Q: The target is a CoA-binding domain-containing protein: MDFSKVHNIAIVGLSDKEDRPSYQVARYLQDHGFRIIPVNPAVETILGEKAYPDLEAIPADIPIDIVDVFRRAEAVPPIVDAATKRGVPVIWLQEGVVHEEAAARARAAGLEVIMDRCIKKEHLRSSNPL

The starting minibinder is: DDEDEEEIKRIFRRFERRIEDMDLEEFERELRRTLKRIARKIRNRRQFRRFLKFLDDEFYNFLKEHIKDYDDRYDIFLDAAIELYTELYH

The predicted pose of the binder on its target:
Amino acid sequence: MDFSKVHNIAIVGLSDKEDRPSYQVARYLQDHGFRIIPVNPAVETILGEKAYPDLEAIPADIPIDIVDVFRRAEAVPPIVDAATKRGVPVIWLQEGVVHEEAAARARAAGLEVIMDRCIKKEHLRSSNPL
Amino acid sequence: DDEDEEEIKRIFRRFERRIEDMDLEEFERELRRTLKRIARKIRNRRQFRRFLKFLDDEFYNFLKEHIKDYDDRYDIFLDAAIELYTELYH
Repeated sequence: MDFSKVHNIAIVGLSDKEDRPSYQVARYLQDHGFRIIPVNPAVETILGEKAYPDLEAIPADIPIDIVDVFRRAEAVPPIVDAATKRGVPVIWLQEGVVHEEAAARARAAGLEVIMDRCIKKEHLRSSNPL
Repeated sequence: DDEDEEEIKRIFRRFERRIEDMDLEEFERELRRTLKRIARKIRNRRQFRRFLKFLDDEFYNFLKEHIKDYDDRYDIFLDAAIELYTELYH
């Protein structure tokens, strides 16, 4: 994954609970120069960024380079559909998030799909190959 | 209004007291039933989001304190809350 072209990352299922993996990963990304866009209907602000209730609510003039997903597998299909409709180039399904049918559908629609991987760990590998 | 909010809190807290004995399938079924019961008392999107925030904080703290494997149950709560919000207001 070439992170040099990534600026805006929508994080679906981002929690404002500091001990949850989604929060820790979002903070890491923010600390490394990415704009995180939280998606969670229960929270208005996470890590100083306005949270949106769903992907569709994110203003259309904000480009989204990655949709990063911290949701259960059964929630993945509608997220794939929303990301596809919005024209997002990459869908990232975090560790433990696996949905082969939805991933295949996204790839057939032209999206890149990373599945069952942590975006923080992959960014660390790309930035520090040792 | 204040009375409705207190009733909503009582409904959810009654559910909370029962969850230690539930497996994940029973937990999800009873959670969704409880959230729908509460949603019928809510009039608009803004009130529902305020209620979701209250539950998100309260229930997360309850789960951490009382449930060994709380991550799975919180994930179920997050999904159920999002799906209900979408069903009602999207």

A: All structures and binding changes here are computed predictions, not measurements.

Q: The first mutant makes Arg49Asn and Leu78Trp in the binder. Arg49 hydrogen-bonds to the backbone of target Pro41, while Leu78 grazes target Gly13 and Asn40. Is this a predicted gain of affinity?

A: No, predicted affinity falls. Trp78 packs against target Asn40, but Asn49 loses the hydrogen bond, probably for lack of reach. The starting design remains the incumbent, the best so far.

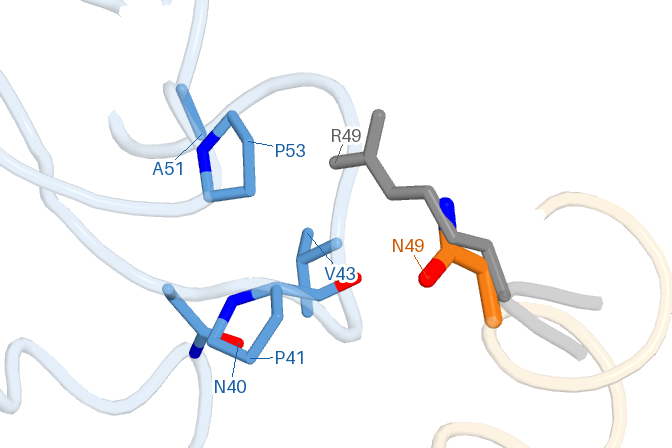
Arg49Asn near target Pro41, with the old side chain gray, the new one orange and target residues blue. The close-ups each come from a single predicted structure, whose polar contacts are dashed; the text counts only contacts that most of the models share.

Q: Binder Asp56 pairs with target Lys17 and rests on Ala42, while binder Tyr74 lies against target Arg20. Do Asp56Gln and Tyr74Leu weaken or strengthen the modelled association?

A: They weaken it. Leu74 still meets target Arg20, but neutral Gln56 gives up the salt bridge, a plausible cost.

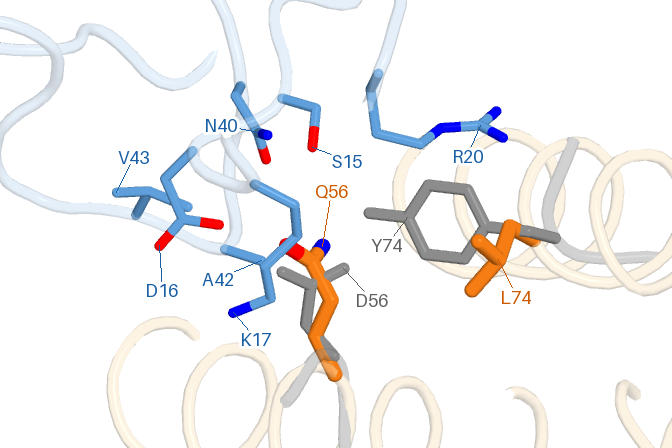
Asp56Gln and Tyr74Leu with target Lys17, Arg20 and Ala42.

Q: On helix 4, binder Ile82 touches target Pro41 and Arg71, and binder Glu83 has no steady partner. How would you categorise Ile82Met with Glu83Asp?

A: Affinity-enhancing, by prediction. Flexible Met82 additionally reaches target Gly13 and Asn40, and Asp83 forms salt bridges with target Arg71 and Arg72. Better packing and charge pairing may both contribute. This mutant becomes the incumbent.

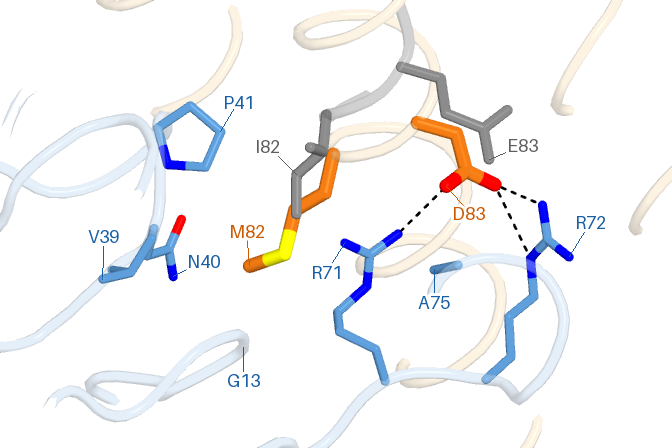
Ile82Met and Glu83Asp with target Gly13, Asn40, Pro41, Arg71 and Arg72.

Q: Binder Asp1 and Glu28 make no steady contact in this incumbent. Binder Asp71 pairs with target Arg20 but sits near the like-charged target Asp19. Do Asp1Ser, Glu28Asp and Asp71Gly bring a gain?

A: Yes, predicted affinity improves, and all three carry forward. Ser1 and Asp28 have no steady partners, and Gly71 only brushes target Arg20. Relief of repulsion from target Asp19 might help, but with a salt bridge lost, the contacts offer no clear explanation.

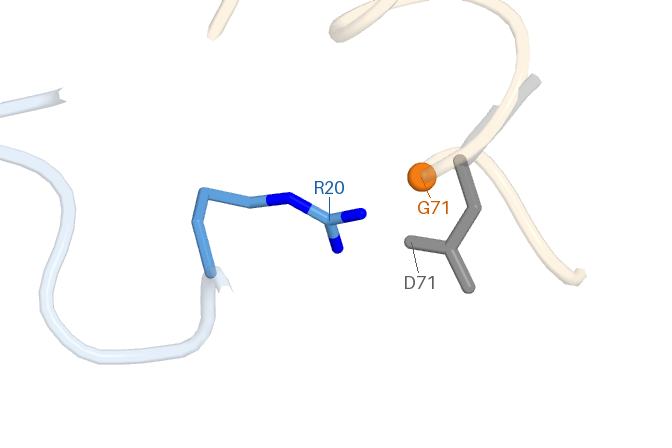
Asp71Gly beside target Arg20.

Q: Binder Lys53 rests on target Ala42 near the positive Lys17. Binder Tyr74 hydrogen-bonds to target Ser15 and lies against Lys17 and Arg20. Binder Leu78 scarcely meets the target, and His66 has no steady contact. Do Lys53Tyr, His66Asn, Tyr74Phe and Leu78Gln weaken or strengthen the association?

A: They are predicted to strengthen it, giving a new incumbent. Tyr53 spreads across target Ala42, Val43 and Glu44, and Phe74 keeps the packing without the hydrogen bond. Asn66 and Gln78 touch little or nothing. Trading a repelled charge for a broad ring plausibly helps, though its effect is not isolated.

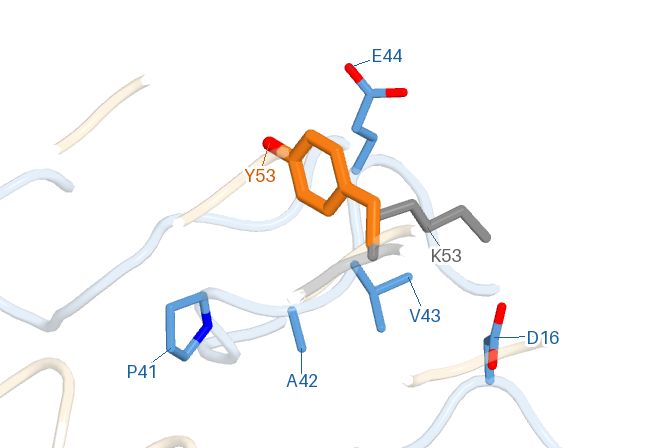
Lys53Tyr with target Ala42, Val43 and Glu44.

Q: Binder Tyr53 now covers that loop, and binder Asp83 pairs with target Arg71 and Arg72. Which category fits Tyr53Glu with Asp83His?

A: Strongly affinity-reducing in the model. Glu53 keeps target Ala42 but puts a negative charge near target Glu44, and His83 loses the salt bridges. Both changes appear to work against the local charges.

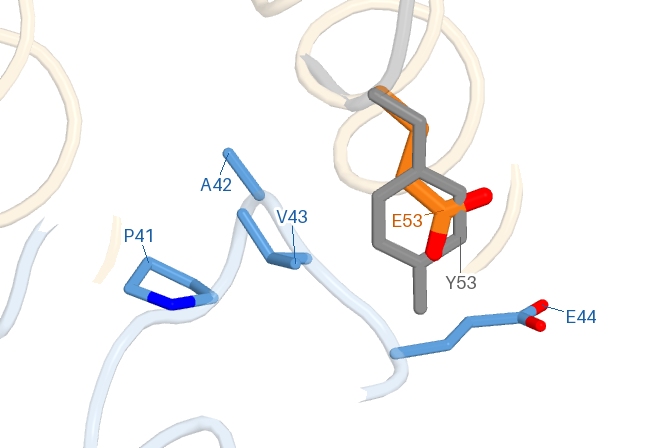
Tyr53Glu with target Ala42, Val43 and Glu44.

Q: Binder Arg32 sits near target Arg72, binder Asp56 pairs with target Lys17 beside Asp16, and binder Asp72 grazes target Arg20. Are Arg32Lys, Asp56Glu and Asp72Asn a gain-of-affinity combination?

A: No, they reduce predicted affinity. Lys32 still faces a like charge, Asn72 has no steady contact, and Glu56 keeps the salt bridge while adding target Val43. These small differences do not explain the loss.

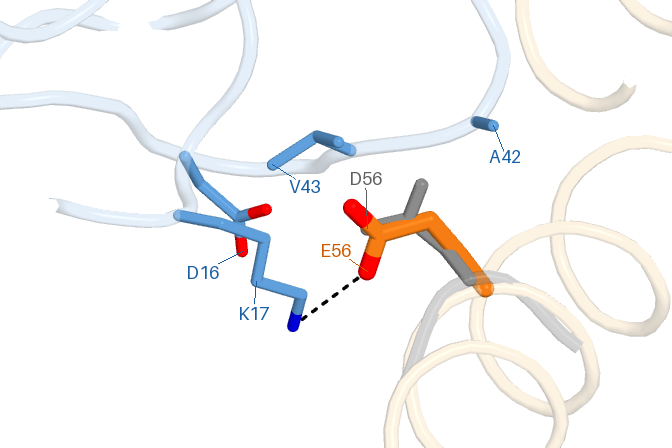
Asp56Glu with target Asp16, Lys17, Ala42 and Val43.

Q: Binder Arg49 holds target Pro41 and Pro53, and binder Leu52 covers target Pro41 and Ala42. Binder Asp57 pairs with target Lys17, and binder Tyr70 hydrogen-bonds to target Asp19. Do Arg49Asn, Leu52Tyr, Asp57Leu and Tyr70Trp weaken or strengthen binding?

A: They greatly weaken predicted binding. Asn49 and Leu57 lose contact, Tyr52 keeps only target Ala42, and Trp70 packs on target Asp19 and Arg20 without the hydrogen bond. Binder Tyr53 also leaves its loop, suggesting that helix 3 sits less well.

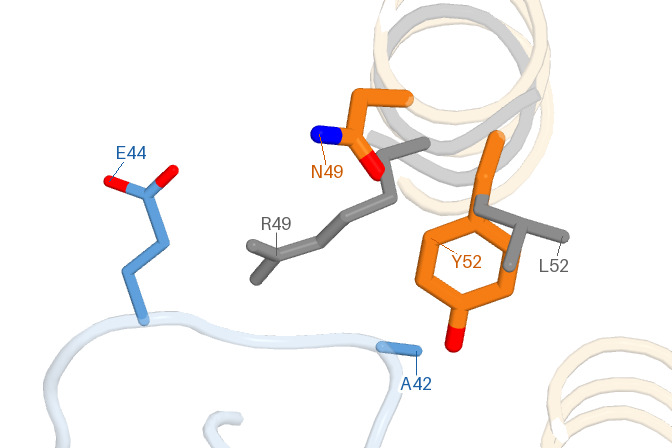
Arg49Asn and Leu52Tyr near target Ala42 and Glu44, with the old binder laid onto the new pose.

Q: Binder Asp79 engages target Arg71 and Arg72 through packing, hydrogen bonds and a salt bridge to Arg71. Binder Arg32 lies near target Arg72. How do you categorise Arg32Lys with Asp79Leu?

A: Sharply affinity-reducing, by prediction, and no reliable bound arrangement emerges. Arg32Lys appeared earlier without such a collapse, so suspicion falls on Leu79, which offers the arginines no opposite charge.

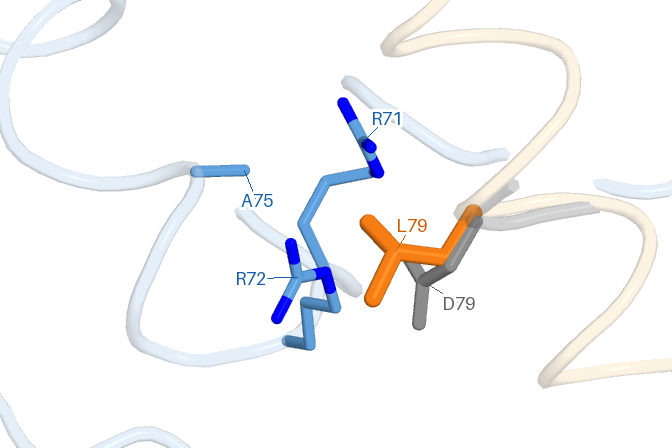
Asp79Leu near target Arg71 and Arg72, with the mutant laid onto the earlier design's pose.

Q: Binder Tyr53 covers target Ala42 to Glu44, binder Asp79 holds the arginines, and binder His90 touches target Glu56. Do Tyr53His, Asp79Trp and His90Asn raise affinity?

A: No, predicted affinity drops steeply. Trp79 packs on target Phe70 and Arg71 and makes backbone hydrogen bonds, while Asn90 bonds to target Asp54. These apparently cannot offset the lost salt bridge and the faint contact of the smaller His53 with the loop.

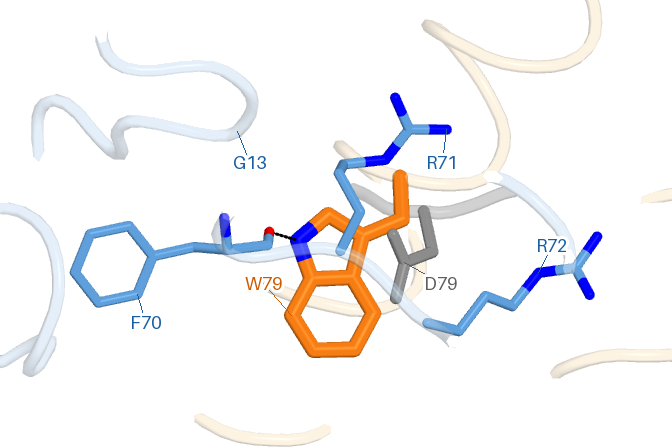
Asp79Trp with target Phe70, Arg71 and Arg72.

Q: Binder Arg49 and Tyr85 both lie against target Pro41 and Pro53, and binder Asp83 pairs with the arginines. Do Arg49Met, Asp83Val and Tyr85Phe weaken or strengthen the modelled association?

A: They weaken it greatly, and the binder cannot be placed with confidence. Each substitution removes a polar group, so lost hydrogen bonding and charge pairing are likely causes, though there are no dependable contacts to confirm this.

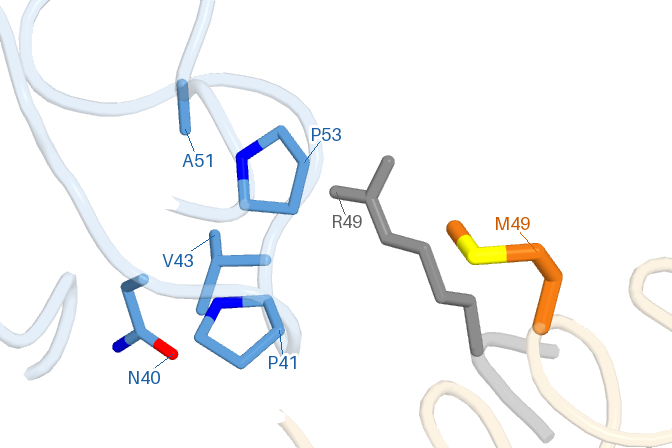
Arg49Met near target Pro41 and Pro53, with the mutant laid onto the earlier design's pose.

Q: Binder Met82 nestles among target Gly13, Asn40, Pro41 and Arg71, next to the salt bridges of binder Asp83. Where do you class Met82Gln with Asp83Ser?

A: As strongly affinity-reducing in the prediction. The binder shifts position, and neither new residue finds a steady partner. Removing hydrophobic packing and a charge together probably unseats helix 4.

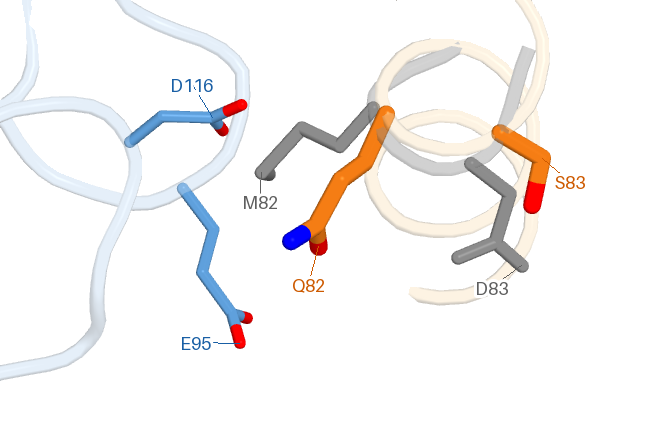
Met82Gln and Asp83Ser with target Glu95 and Asp116, the old binder laid onto the new pose.

Q: Binder Arg49 bonds to target Pro41, binder Asp56 pairs with target Lys17, and binder Tyr60 lies on target Lys17 and hydrogen-bonds to Asp19. Do Arg49Pro, Asp56Gln and Tyr60Trp give a gain?

A: No, computed affinity is much lower. Pro49 only skims target Pro41 and may strain its own helix. Gln56 trades the salt bridge for a hydrogen bond to target Asp16, and Trp60 adds target Arg20 but loses its bond to Asp19. The lost polar links may outweigh the additions.

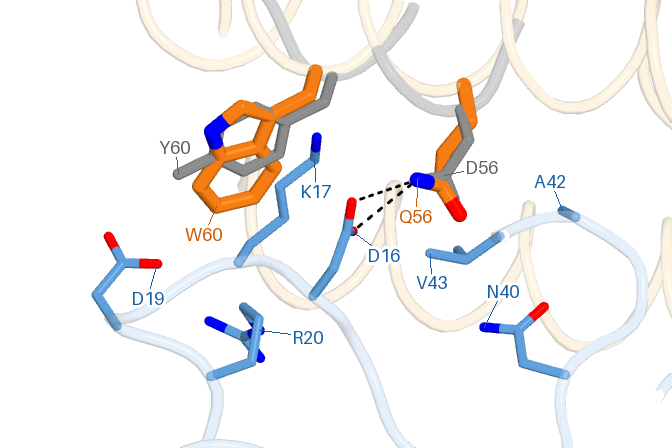
Asp56Gln and Tyr60Trp with target Asp16, Lys17, Asp19 and Arg20.

Q: Binder Asp56 and Asp57 both pair with target Lys17, and binder Met82 packs beside target Pro41. Do Asp56Trp, Asp57Gln and Met82Asp weaken or strengthen binding?

A: They are predicted to weaken it severely. Trp56 packs widely, Gln57 hydrogen-bonds to target Lys17, and Asp82 pairs with target Arg71. Yet that lysine loses its acidic partners, and position 82 no longer packs on target Gly13 and Asn40, which probably costs more.

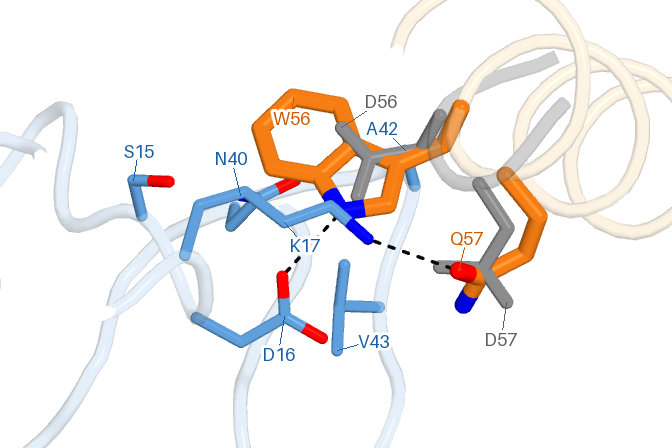
Asp56Trp and Asp57Gln with target Asp16, Lys17, Ala42 and Val43.

Q: Binder Asp57 pairs with target Lys17, binder Tyr60 and Tyr70 hydrogen-bond to target Asp19, and binder Met82 sits by target Gly13 and Pro41. How would you categorise Asp57Glu, Tyr60Trp, Tyr70His and Met82Trp?

A: Heavily affinity-reducing, as modelled. Trp82 extends to target Val12 and Val39, but Glu57 loses the salt bridge, and neither Trp60 nor His70 bonds to target Asp19. Packing also disappears at binder Leu52, Asp56 and Phe74, so the added bulk may disturb the fit.

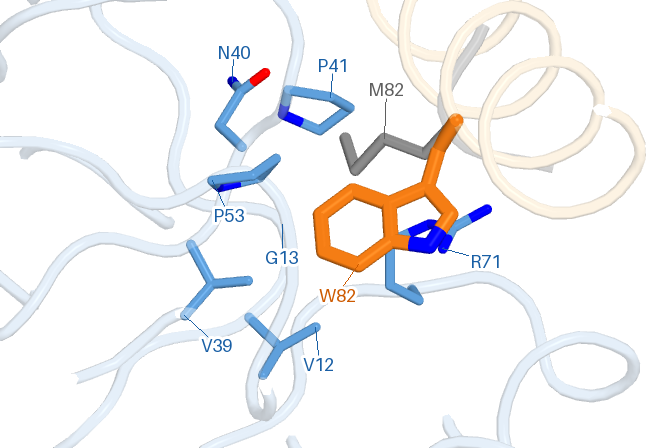
Met82Trp with target Val12, Gly13, Val39, Asn40, Pro41 and Arg71.

Q: Binder Arg49 and Leu52 meet target Pro41, binder Asp57 pairs with target Lys17, and binder Asp79 holds target Arg71 and Arg72. Do Arg49Phe, Leu52Lys, Asp57Glu and Asp79Ser improve affinity?

A: No, predicted affinity falls sharply, with no trustworthy placement of the binder. Losing the charge at 79 and adding one at the nonpolar contact of 52 could both contribute, but their effects cannot be separated.

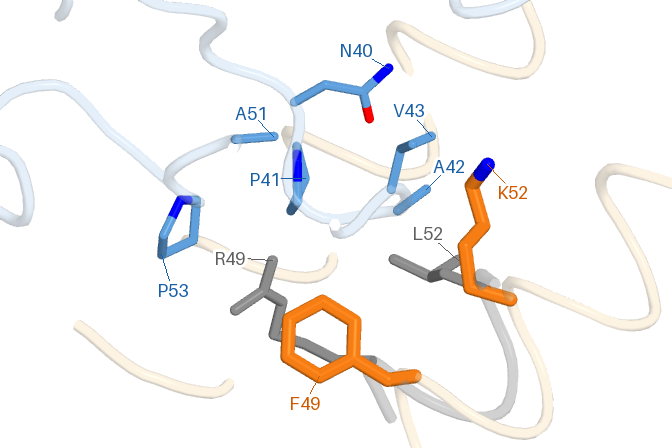
Arg49Phe and Leu52Lys near target Pro41, Ala42 and Pro53.

Q: Which design is best overall?

A: The incumbent carrying Asp1Ser, Glu28Asp, Lys53Tyr, His66Asn, Asp71Gly, Tyr74Phe, Leu78Gln, Ile82Met and Glu83Asp. It has a confidently modelled interface and is predicted to bind far better than the start.

Its sequence is: SDEDEEEIKRIFRRFERRIEDMDLEEFDRELRRTLKRIARKIRNRRQFRRFLYFLDDEFYNFLKENIKDYGDRFDIFQDAAMDLYTELYH

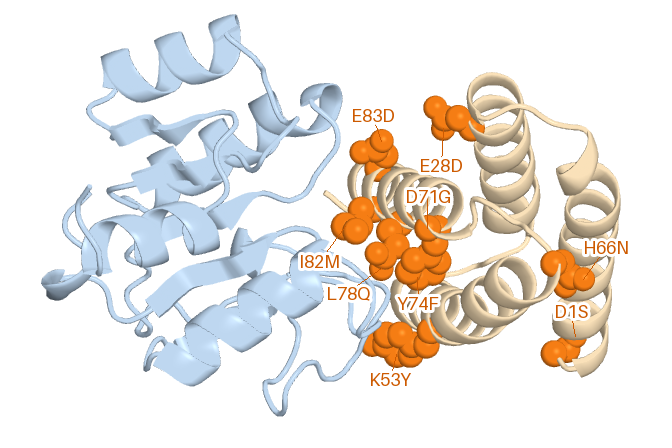
The final complex, with the target pale blue, the binder pale orange and side chains that differ from the start as orange spheres.

Q: What does this target want from a binder?

A: The predictions favor helices 3 and 4 presenting short acids to the target's basic residues: binder Asp79 and Asp83 to target Arg71 and Arg72, binder Asp56 and Asp57 to target Lys17, and binder Asp75 to target Arg20.

Around the target's Asn40 to Glu44 loop, they favor hydrophobic or aromatic packing from binder Leu52, Tyr53, Met82 and Tyr85, with the long Arg49 reaching the backbone of target Pro41. Binder Tyr60 and Tyr70 supply hydrogen bonds to target Asp19, and binder Phe74 lies against target Lys17 and Arg20.

They disfavor removing the acids at 56, 57, 79 or 83, replacing Arg49, putting a charge at 53 or a polar residue at 82, and trading polar links for tryptophan bulk. Because the substitutions all come in groups, these preferences for individual positions remain inferences.